# Mutations in a minibinder against an Actinomycetes adhesin

The target was an adhesin from Actinomycetes, possibly a single domain of it.

Target sequence: MHAEGRFGDCALDMASGQVRLDHVTALRGRLRAGEVTVGRLAGSARIDGGAAGVRIGEAEGIVRYTGSTGKVWIGHAWSDVDLGGASGGFDIDRADGSVTAKAGACPIRVGRMSRGKADLANASGGIEIGISEGTAARVDAESTKGRVRDSLPAQDGPGGFDDEVEVYARTRLDDIVIHPAAG

Starting binder sequence: MEEEVLMRIRINDLLIEVFELDDGTLLITIQQLDDDGNVIRTEIIEFPPFSDSTRIVYLPDRDGRLFRLEIDVNEDGNVELTLRLVPRRRR

Structure prediction before any mutation:
């Protein structure tokens, strides 16, 4: 299924297959398997993703996803993102809002975060988060059996107006990597 | 015995469903809804097993345009749906 051009609200129930939505105002999804691609989401999404892959190019509104083995990619999240799963993978290239991601054996990556709170937790697969250059960050990260590798430069204490990103990250088996991101 | 819904999509005022019947027949239904959720139009399209064909369905949009739904089915049972909003042709 390919919806070419601009459409309004979309509700999708899919057992399997391929769906491409160039531009929609809102998306509600109940997915079992396959792949859904959204070019631009002008509002919010709420997706039960199952084993389906979900790719969103630009998300202007809040994205809420819960799945099992499905992989999620978001190119640019302008607002908040809430991801849940068992396994699969969560990948956000750019986040300009808060990110919550909670999973089991599921890699979690945020390529560049500029503001808000990251609340990231998995059992394995690792956690990576990049912090926009010039952005202040407070980091509270812990791995039970892996390492925390924080390569952010030393920062002055938080100024009220200059507080930009708060990172809370927990994993059990693998590493947490926190790094500056070009921007 | 059981019909499997492969996909159901509500987009704008259309409800499009794709079913596979026990004998491999593909059934595509398109319902158009009013603001209250009442069905005002129904289109039903069947593709026998092992079909290799294309159907194009036009449905009115509220803004004086047309939904153009292209349905492509191949002999392997793969179905592709392409939905666009197109202008009505005028002289």
């Amino acid at each position: 299924m390919h919806a070419e051009g601009r459409f309004g609200d979309c509700a999708l129930d899919m057992a399997s297959g391929q769906v491409r939505l160039d531009h929609v105002t809102a998306l509600r999804g109940r997915l079992r398997a396959g792949e859904v691609t959204v070019g631009r989401l002008a509002g919010s999404a709420r997706i039960d993703g199952g084993a389906a892959g979900v790719r969103i190019g630009e998300a202007e509104g809040i994205v809420r996803y819960t799945g099992s083995t499905g992989k999620v990619w978001i190119g640019h999240a302008w607002s908040d993102v809430d991801l849940g799963g068992a396994s699969g993978g969560f990948d956000i290239d750019r986040a300009d809002g808060s990110v919550t991601a909670k999973a089991g054996a599921c890699p979690i990556r945020v390529g560049r975060m500029s503001r808000g709170k990251a609340d990231l937790a998995n059992a394995s697969g690792g956690i990576e988060i990049g912090i926009s250059e010039g952005t202040a960050a407070r980091v509270d990260a812990e791995s039970t059996k892996g390492r925390v590798r924080d390569s952010l430069p030393a920062q002055d204490g938080p100024g009220g107006f200059d507080d930009e990103v708060e990172v809370y990250a927990r994993t059990r088996l693998d590493d947490i990597v926190i790094h500056p991101a070009a921007g | 015995m059981e019909e499997e819904v492969l996909m159901r999509i509500r987009i704008n005022d259309l409800l499009i469903e794709v079913f596979e019947l026990d004998d491999g027949t593909l059934l595509i239904t398109i319902q158009q809804l009013d603001d209250d959720g009442n069905v005002i139009r129904t289109e039903i399209i069947e593709f026998p097993p092992f079909s290799d064909s294309t159907r194009i369905v036009y449905l009115p949009d509220r803004d004086g345009r047309l939904f153009r739904l292209e349905i492509d089915v191949n002999e392997d049972g793969n179905v592709e749906l392409t939905l666009r909003l197109v202008p009505r042709r005028r002289r």

All structures and binding outcomes were computed rather than measured, and experiments might show different effects.

## E80T

With E80T, predicted association was favored over the starting design. The glutamate, on binder strand 7, had made no lasting contact, whereas threonine packed against target Q18 and hydrogen-bonded to it. The pose also shifted, moving binder M7 from target M1 and L12 onto G17, Q18 and V19. The short hydroxyl-bearing side chain probably helped anchor this arrangement, and the candidate became the current lead.

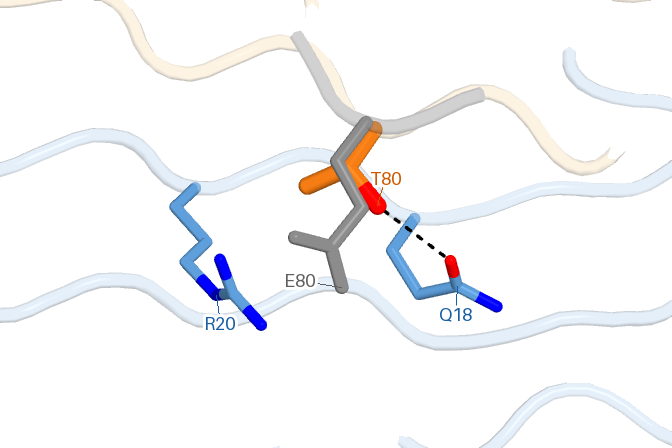
E80T beside target Q18 and R20, with the old binder overlaid on the new pose (old side chain gray, new orange, target blue). Each close-up shows one of several predicted models, with close polar atoms joined by dashes; a bond that most other predictions lack is treated as absent in the text.

## T80Q

T80Q was predicted to be detrimental. Glutamine lost both interactions with target Q18, and binder M7 returned to target M1 and L12. Like glutamate, it may have been too long and flexible to hold that contact, so T80 stayed.

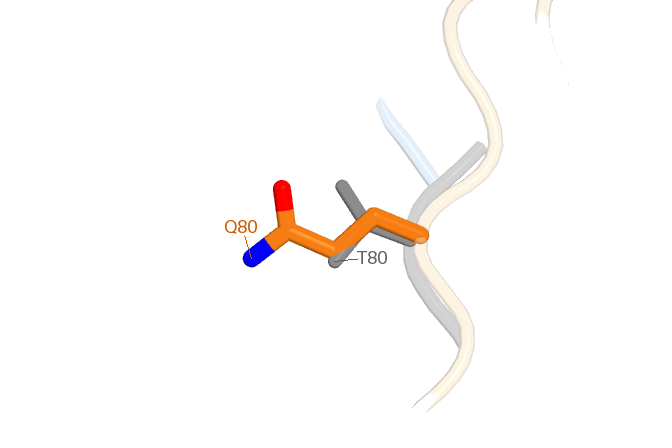
T80Q with the old binder overlaid on the new pose, and no target residue near enough to draw.

## L85I

The L85I candidate was expected to bind less tightly than the current lead. On binder strand 7, leucine had rested against target G5, but isoleucine met F7 instead, and binder M7 again reverted to its original partners. Branching nearer the backbone may have disturbed the pose, and leucine was retained.

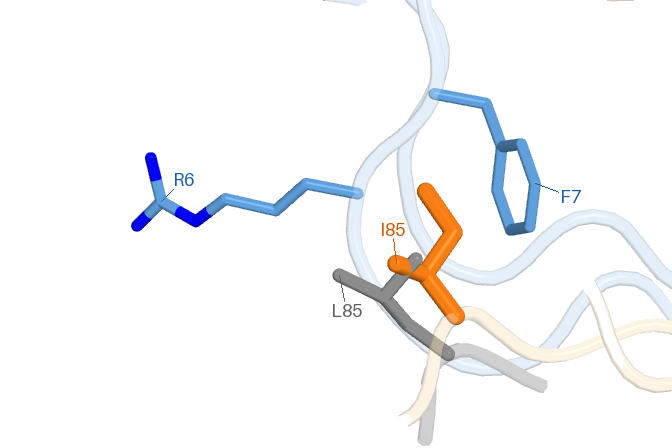
L85I near target R6 and F7, with the old binder overlaid on the new pose.

## M7K

M7K greatly impaired modelled binding. On binder strand 1, lysine preserved methionine's packing against target M14, G17, Q18 and V19 and added a hydrogen bond to the S16 backbone. The cost of placing a charge beside hydrophobic M14 and V19 probably outweighed that bond.

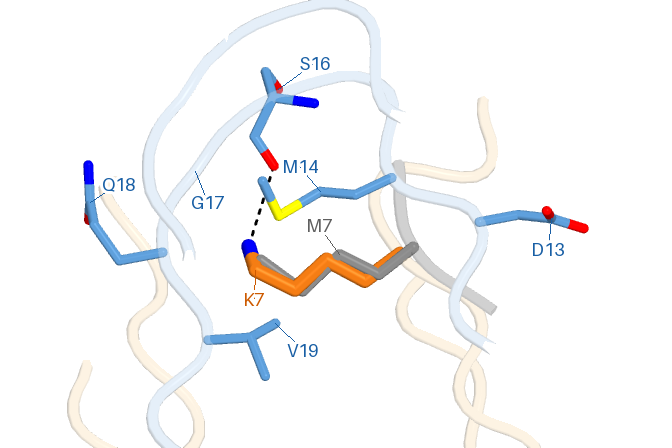
M7K among target D13, M14, S16, G17, Q18 and V19.

## I9N

I9N brought a large increase in predicted binding. Isoleucine, on binder strand 1, had packed against target L12 and V19. Asparagine kept the L12 contact and hydrogen-bonded to the D13 backbone, suggesting that a small amide suited this strand edge. Binder I11, N12 and L81 gained packing against target L12, F7 and V19, respectively, although binder R8 lost its salt bridge to D13. This candidate, carrying E80T + I9N, became the current lead.

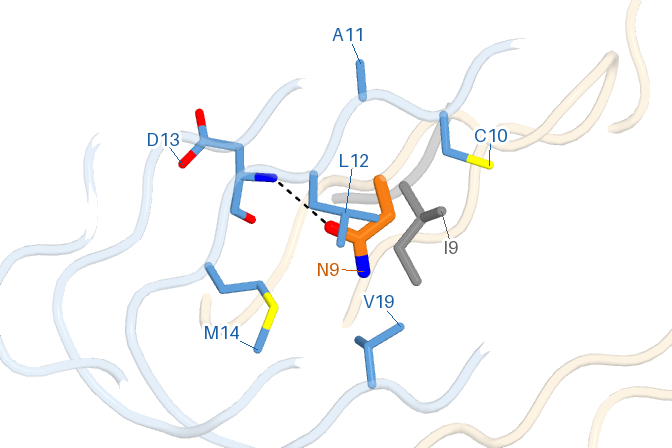
I9N beside target C10, A11, L12, D13, M14 and V19.

## R8K

The computed affinity of the R8K candidate came out about even with the current lead. Both residues paired binder strand 1 with target D13 through the backbone, so arginine's particular head group appeared dispensable. The mutation was not carried forward.

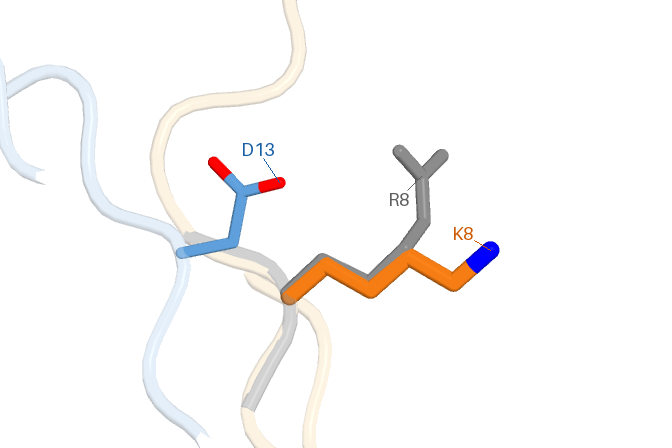
R8K next to target D13.

## R84E

With R84E, predicted association was disfavored relative to the current lead. Arginine, on binder strand 7, had lain against target D22. Glutamate put a negative charge beside that aspartate, and repulsion was the likely penalty.

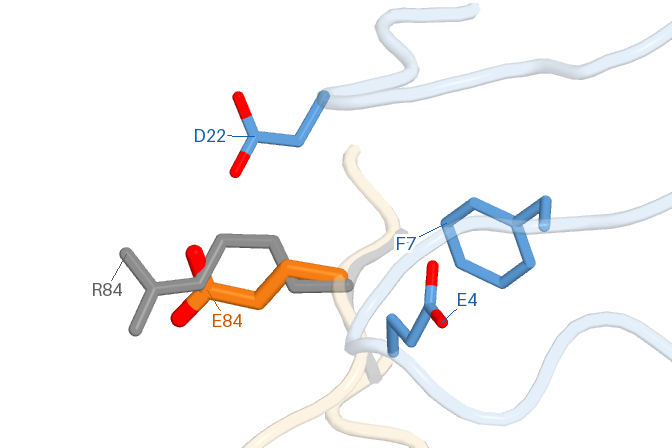
R84E near target E4, F7 and D22.

## N9L

The model judged N9L detrimental. Leucine packed against target C10 and L12 but could not form asparagine's bond to the D13 backbone, and binder I11 and N12 lost packing around target F7 and L12. The restored salt bridge from binder R8 and new hydrogen bonds to target D22 apparently did not compensate.

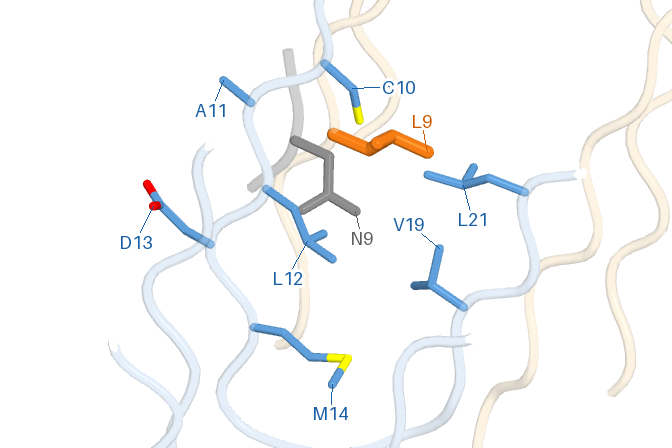
N9L among target C10, A11, L12, D13, M14, V19 and L21.

## M7I

The M7I candidate was predicted to bind less tightly than the current lead. Isoleucine still touched target M14 and V19 but no longer reached G17 or Q18, and binder N9 lost its bond to the target D13 backbone. Hydrophobicity alone seemed insufficient without methionine's length and flexibility.

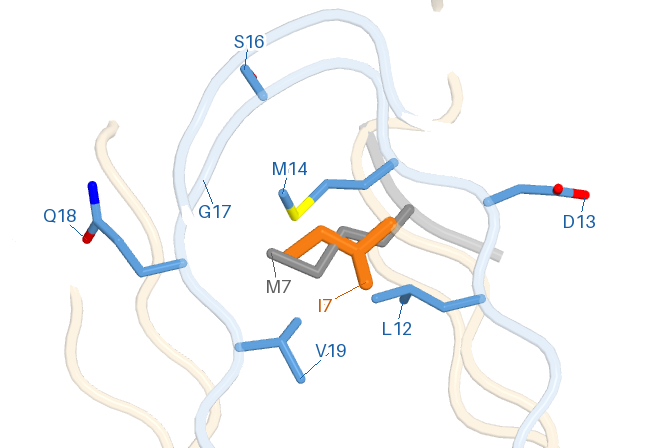
M7I among target L12, D13, M14, S16, G17, Q18 and V19.

## L81R

Introducing L81R severely impaired predicted binding, and the complex could not be modelled reliably. Leucine, on binder strand 7, had packed against target V19 while its backbone paired with Q18 and R20. A long, charged side chain probably fitted poorly at this nonpolar contact.

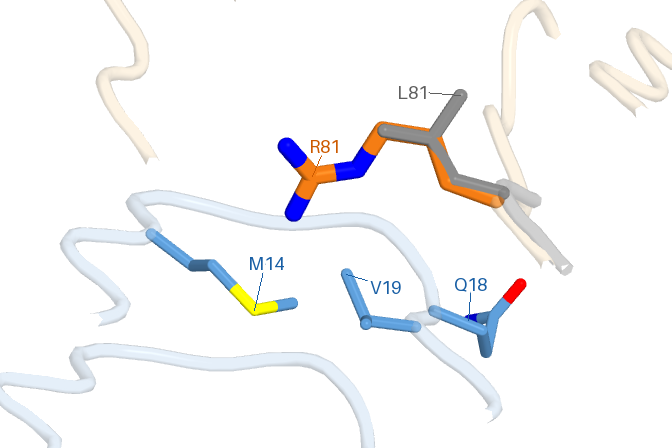
L81R overlaid on the earlier design's pose, near target M14, Q18 and V19.

## R65L

R65L produced essentially no change in computed binding. On binder strand 6, arginine had only grazed target G5 and R6, and leucine grazed G5 alone. The position appeared peripheral, and the current lead was kept.

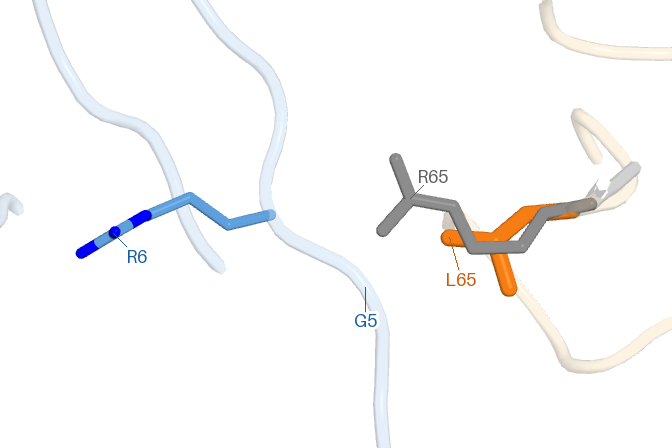
R65L near target G5 and R6.

## L81K

The predicted affinity of the L81K candidate fell far behind the current lead, and no dependable pose emerged. Lysine, like arginine, replaced leucine's nonpolar contact with a charged group, strengthening the inference that target V19 needed a hydrophobic partner.

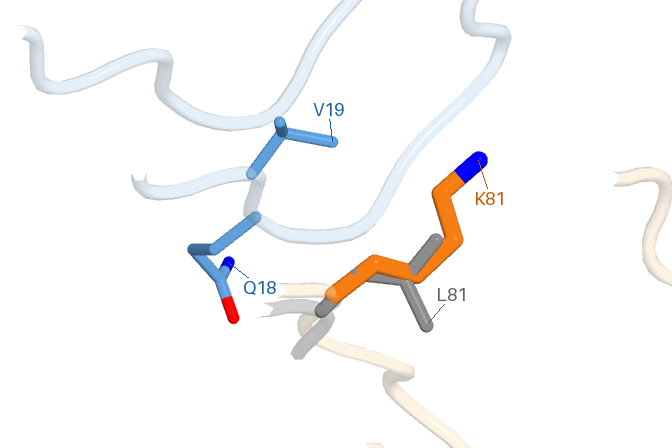
L81K overlaid on the earlier design's pose, near target Q18 and V19.

## M7F

With M7F, modelled association was strongly disfavored, and the binder's placement became uncertain. A rigid aromatic ring may have been unable to follow the surface that methionine covered between target M14 and V19.

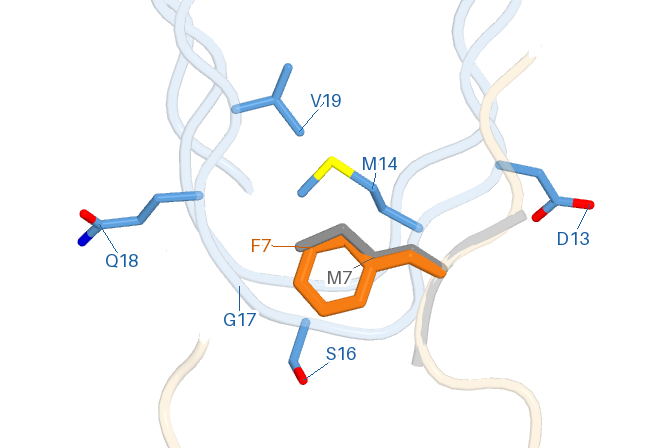
M7F among target D13, M14, S16, G17, Q18 and V19.

## N12S

N12S was predicted to be highly detrimental and yielded no trustworthy pose. Asparagine, in the loop after binder strand 1, had packed against target F7, hydrogen-bonded to the G8 backbone and paired with D9 through its own backbone. Serine was perhaps too short to serve both F7 and G8.

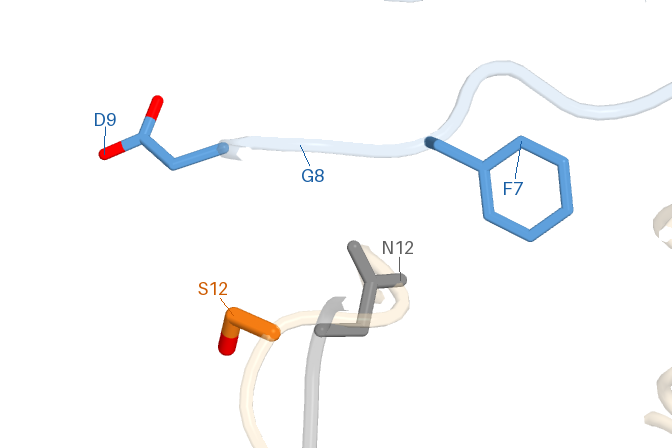
N12S overlaid on the earlier design's pose, near target F7, G8 and D9.

## N9E

The N9E candidate was expected to bind far less tightly than the current lead, and the model could not place it with confidence. Glutamate lacked asparagine's hydrogen-bond donor and would have brought a negative charge close to hydrophobic L12 and acidic D13 of the target. Either feature could have accounted for the loss.

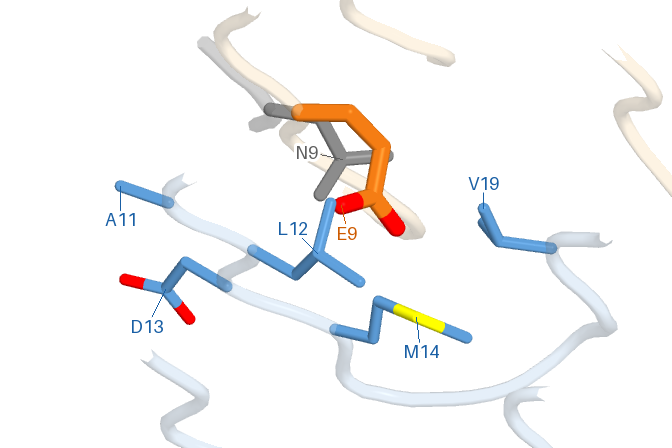
N9E overlaid on the earlier design's pose, near target A11, L12, D13, M14 and V19.

## R91N

R91N had no appreciable effect on predicted binding. Neither residue, at the binder's C-terminus, made lasting contact with the target, and the mutation was not adopted.

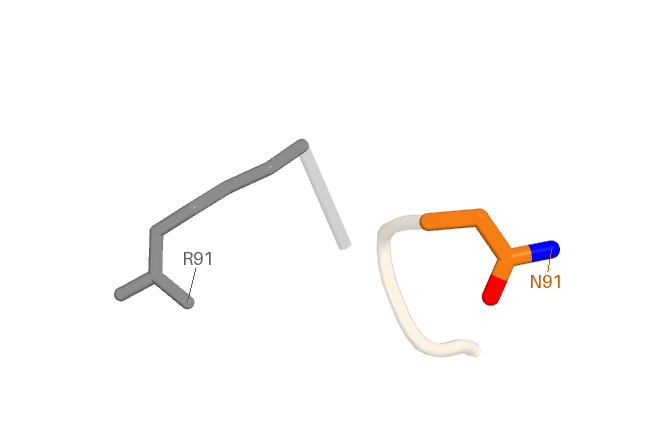
R91N with the old binder overlaid on the new pose, and no target residue within drawing range.

## R8A

R8A caused a large decrease in computed binding and left the pose unresolved. The contacts did not explain this, because binder R8 had paired with target D13 through its backbone, which alanine could also do. Since lysine was tolerated, a long or positive side chain may have supported the strand or complemented the nearby aspartate.

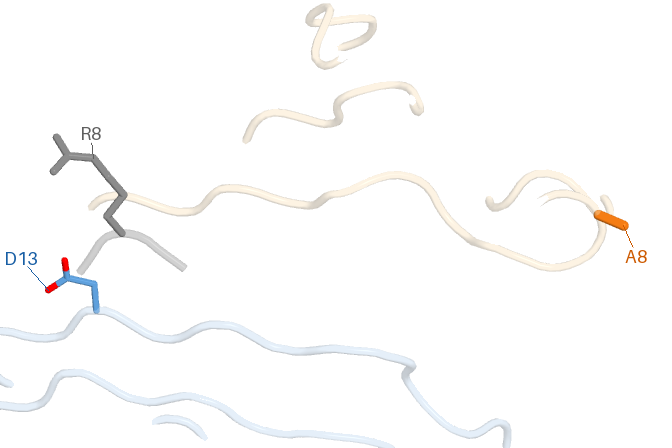
R8A overlaid on the earlier design's pose, near target D13.

## R65E

The modelled affinity of the R65E candidate came out about level with the current lead, which was retained. Glutamate only brushed target A3 and G5, and this tolerance of charge reversal again suggested a peripheral position. Binder P87 lost contact with target A3, as it had in the other neutral candidates, so that contact appeared unimportant.

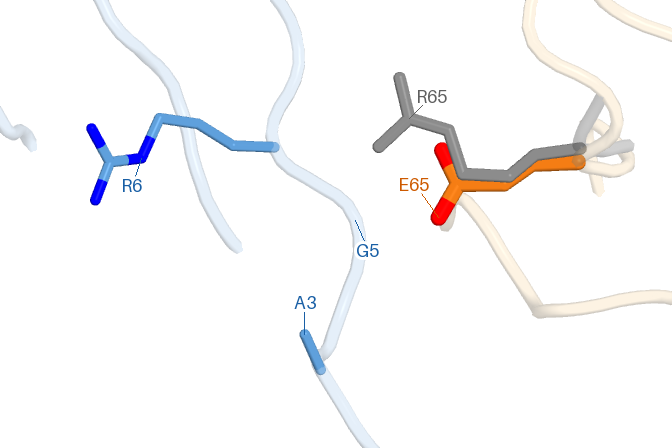
R65E near target A3, G5 and R6.

## E80T + I9N

The best design carried E80T + I9N. It was predicted to bind far better than the starting design, with a confidently modelled interface.

Final binder sequence: MEEEVLMRNRINDLLIEVFELDDGTLLITIQQLDDDGNVIRTEIIEFPPFSDSTRIVYLPDRDGRLFRLEIDVNEDGNVTLTLRLVPRRRR

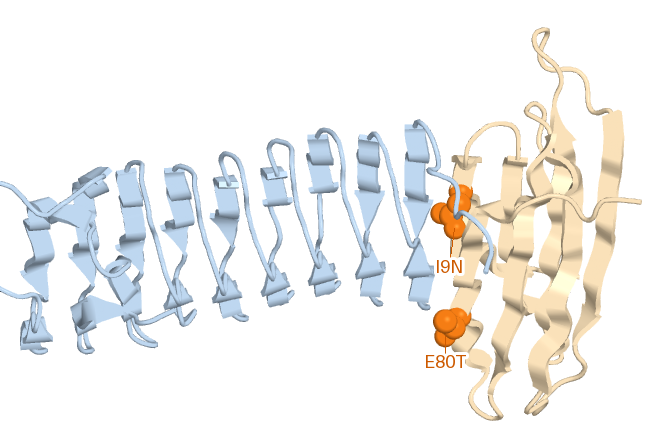
The final complex, with the target in pale blue, the binder in pale orange and the mutated side chains as orange spheres.

## What the predictions favored

The predictions favored a binder that paired its backbone with two stretches of the target. Binder strand 1 and the following loop ran along target D9 to A15, while strand 7 ran along Q18 to R20.

Nonpolar packing called for specific shapes: flexible methionine at binder position 7 against target M14 and V19, leucine at 81 against V19, and leucine at 85 against G5 to F7. Binder I11, F67 and L83 also packed against target F7, although they were never varied.

Compact polar side chains were preferred at binder positions 9, 12 and 80, where the two asparagines bonded to the target backbone at D13 and G8, and threonine bonded to Q18. Near the target's aspartates, arginine or lysine suited binder position 8, and arginine suited 84. Binder positions 65 and 91 tolerated the mutations tried.

The predictions argued against positive charge at binder positions 7 and 81, negative charge at 9 and 84, and hydrophobic residues at 9. They also disfavored isoleucine at 7 or 85, an aromatic ring at 7, longer polar side chains at 80, and shortening the side chain at 8 or 12.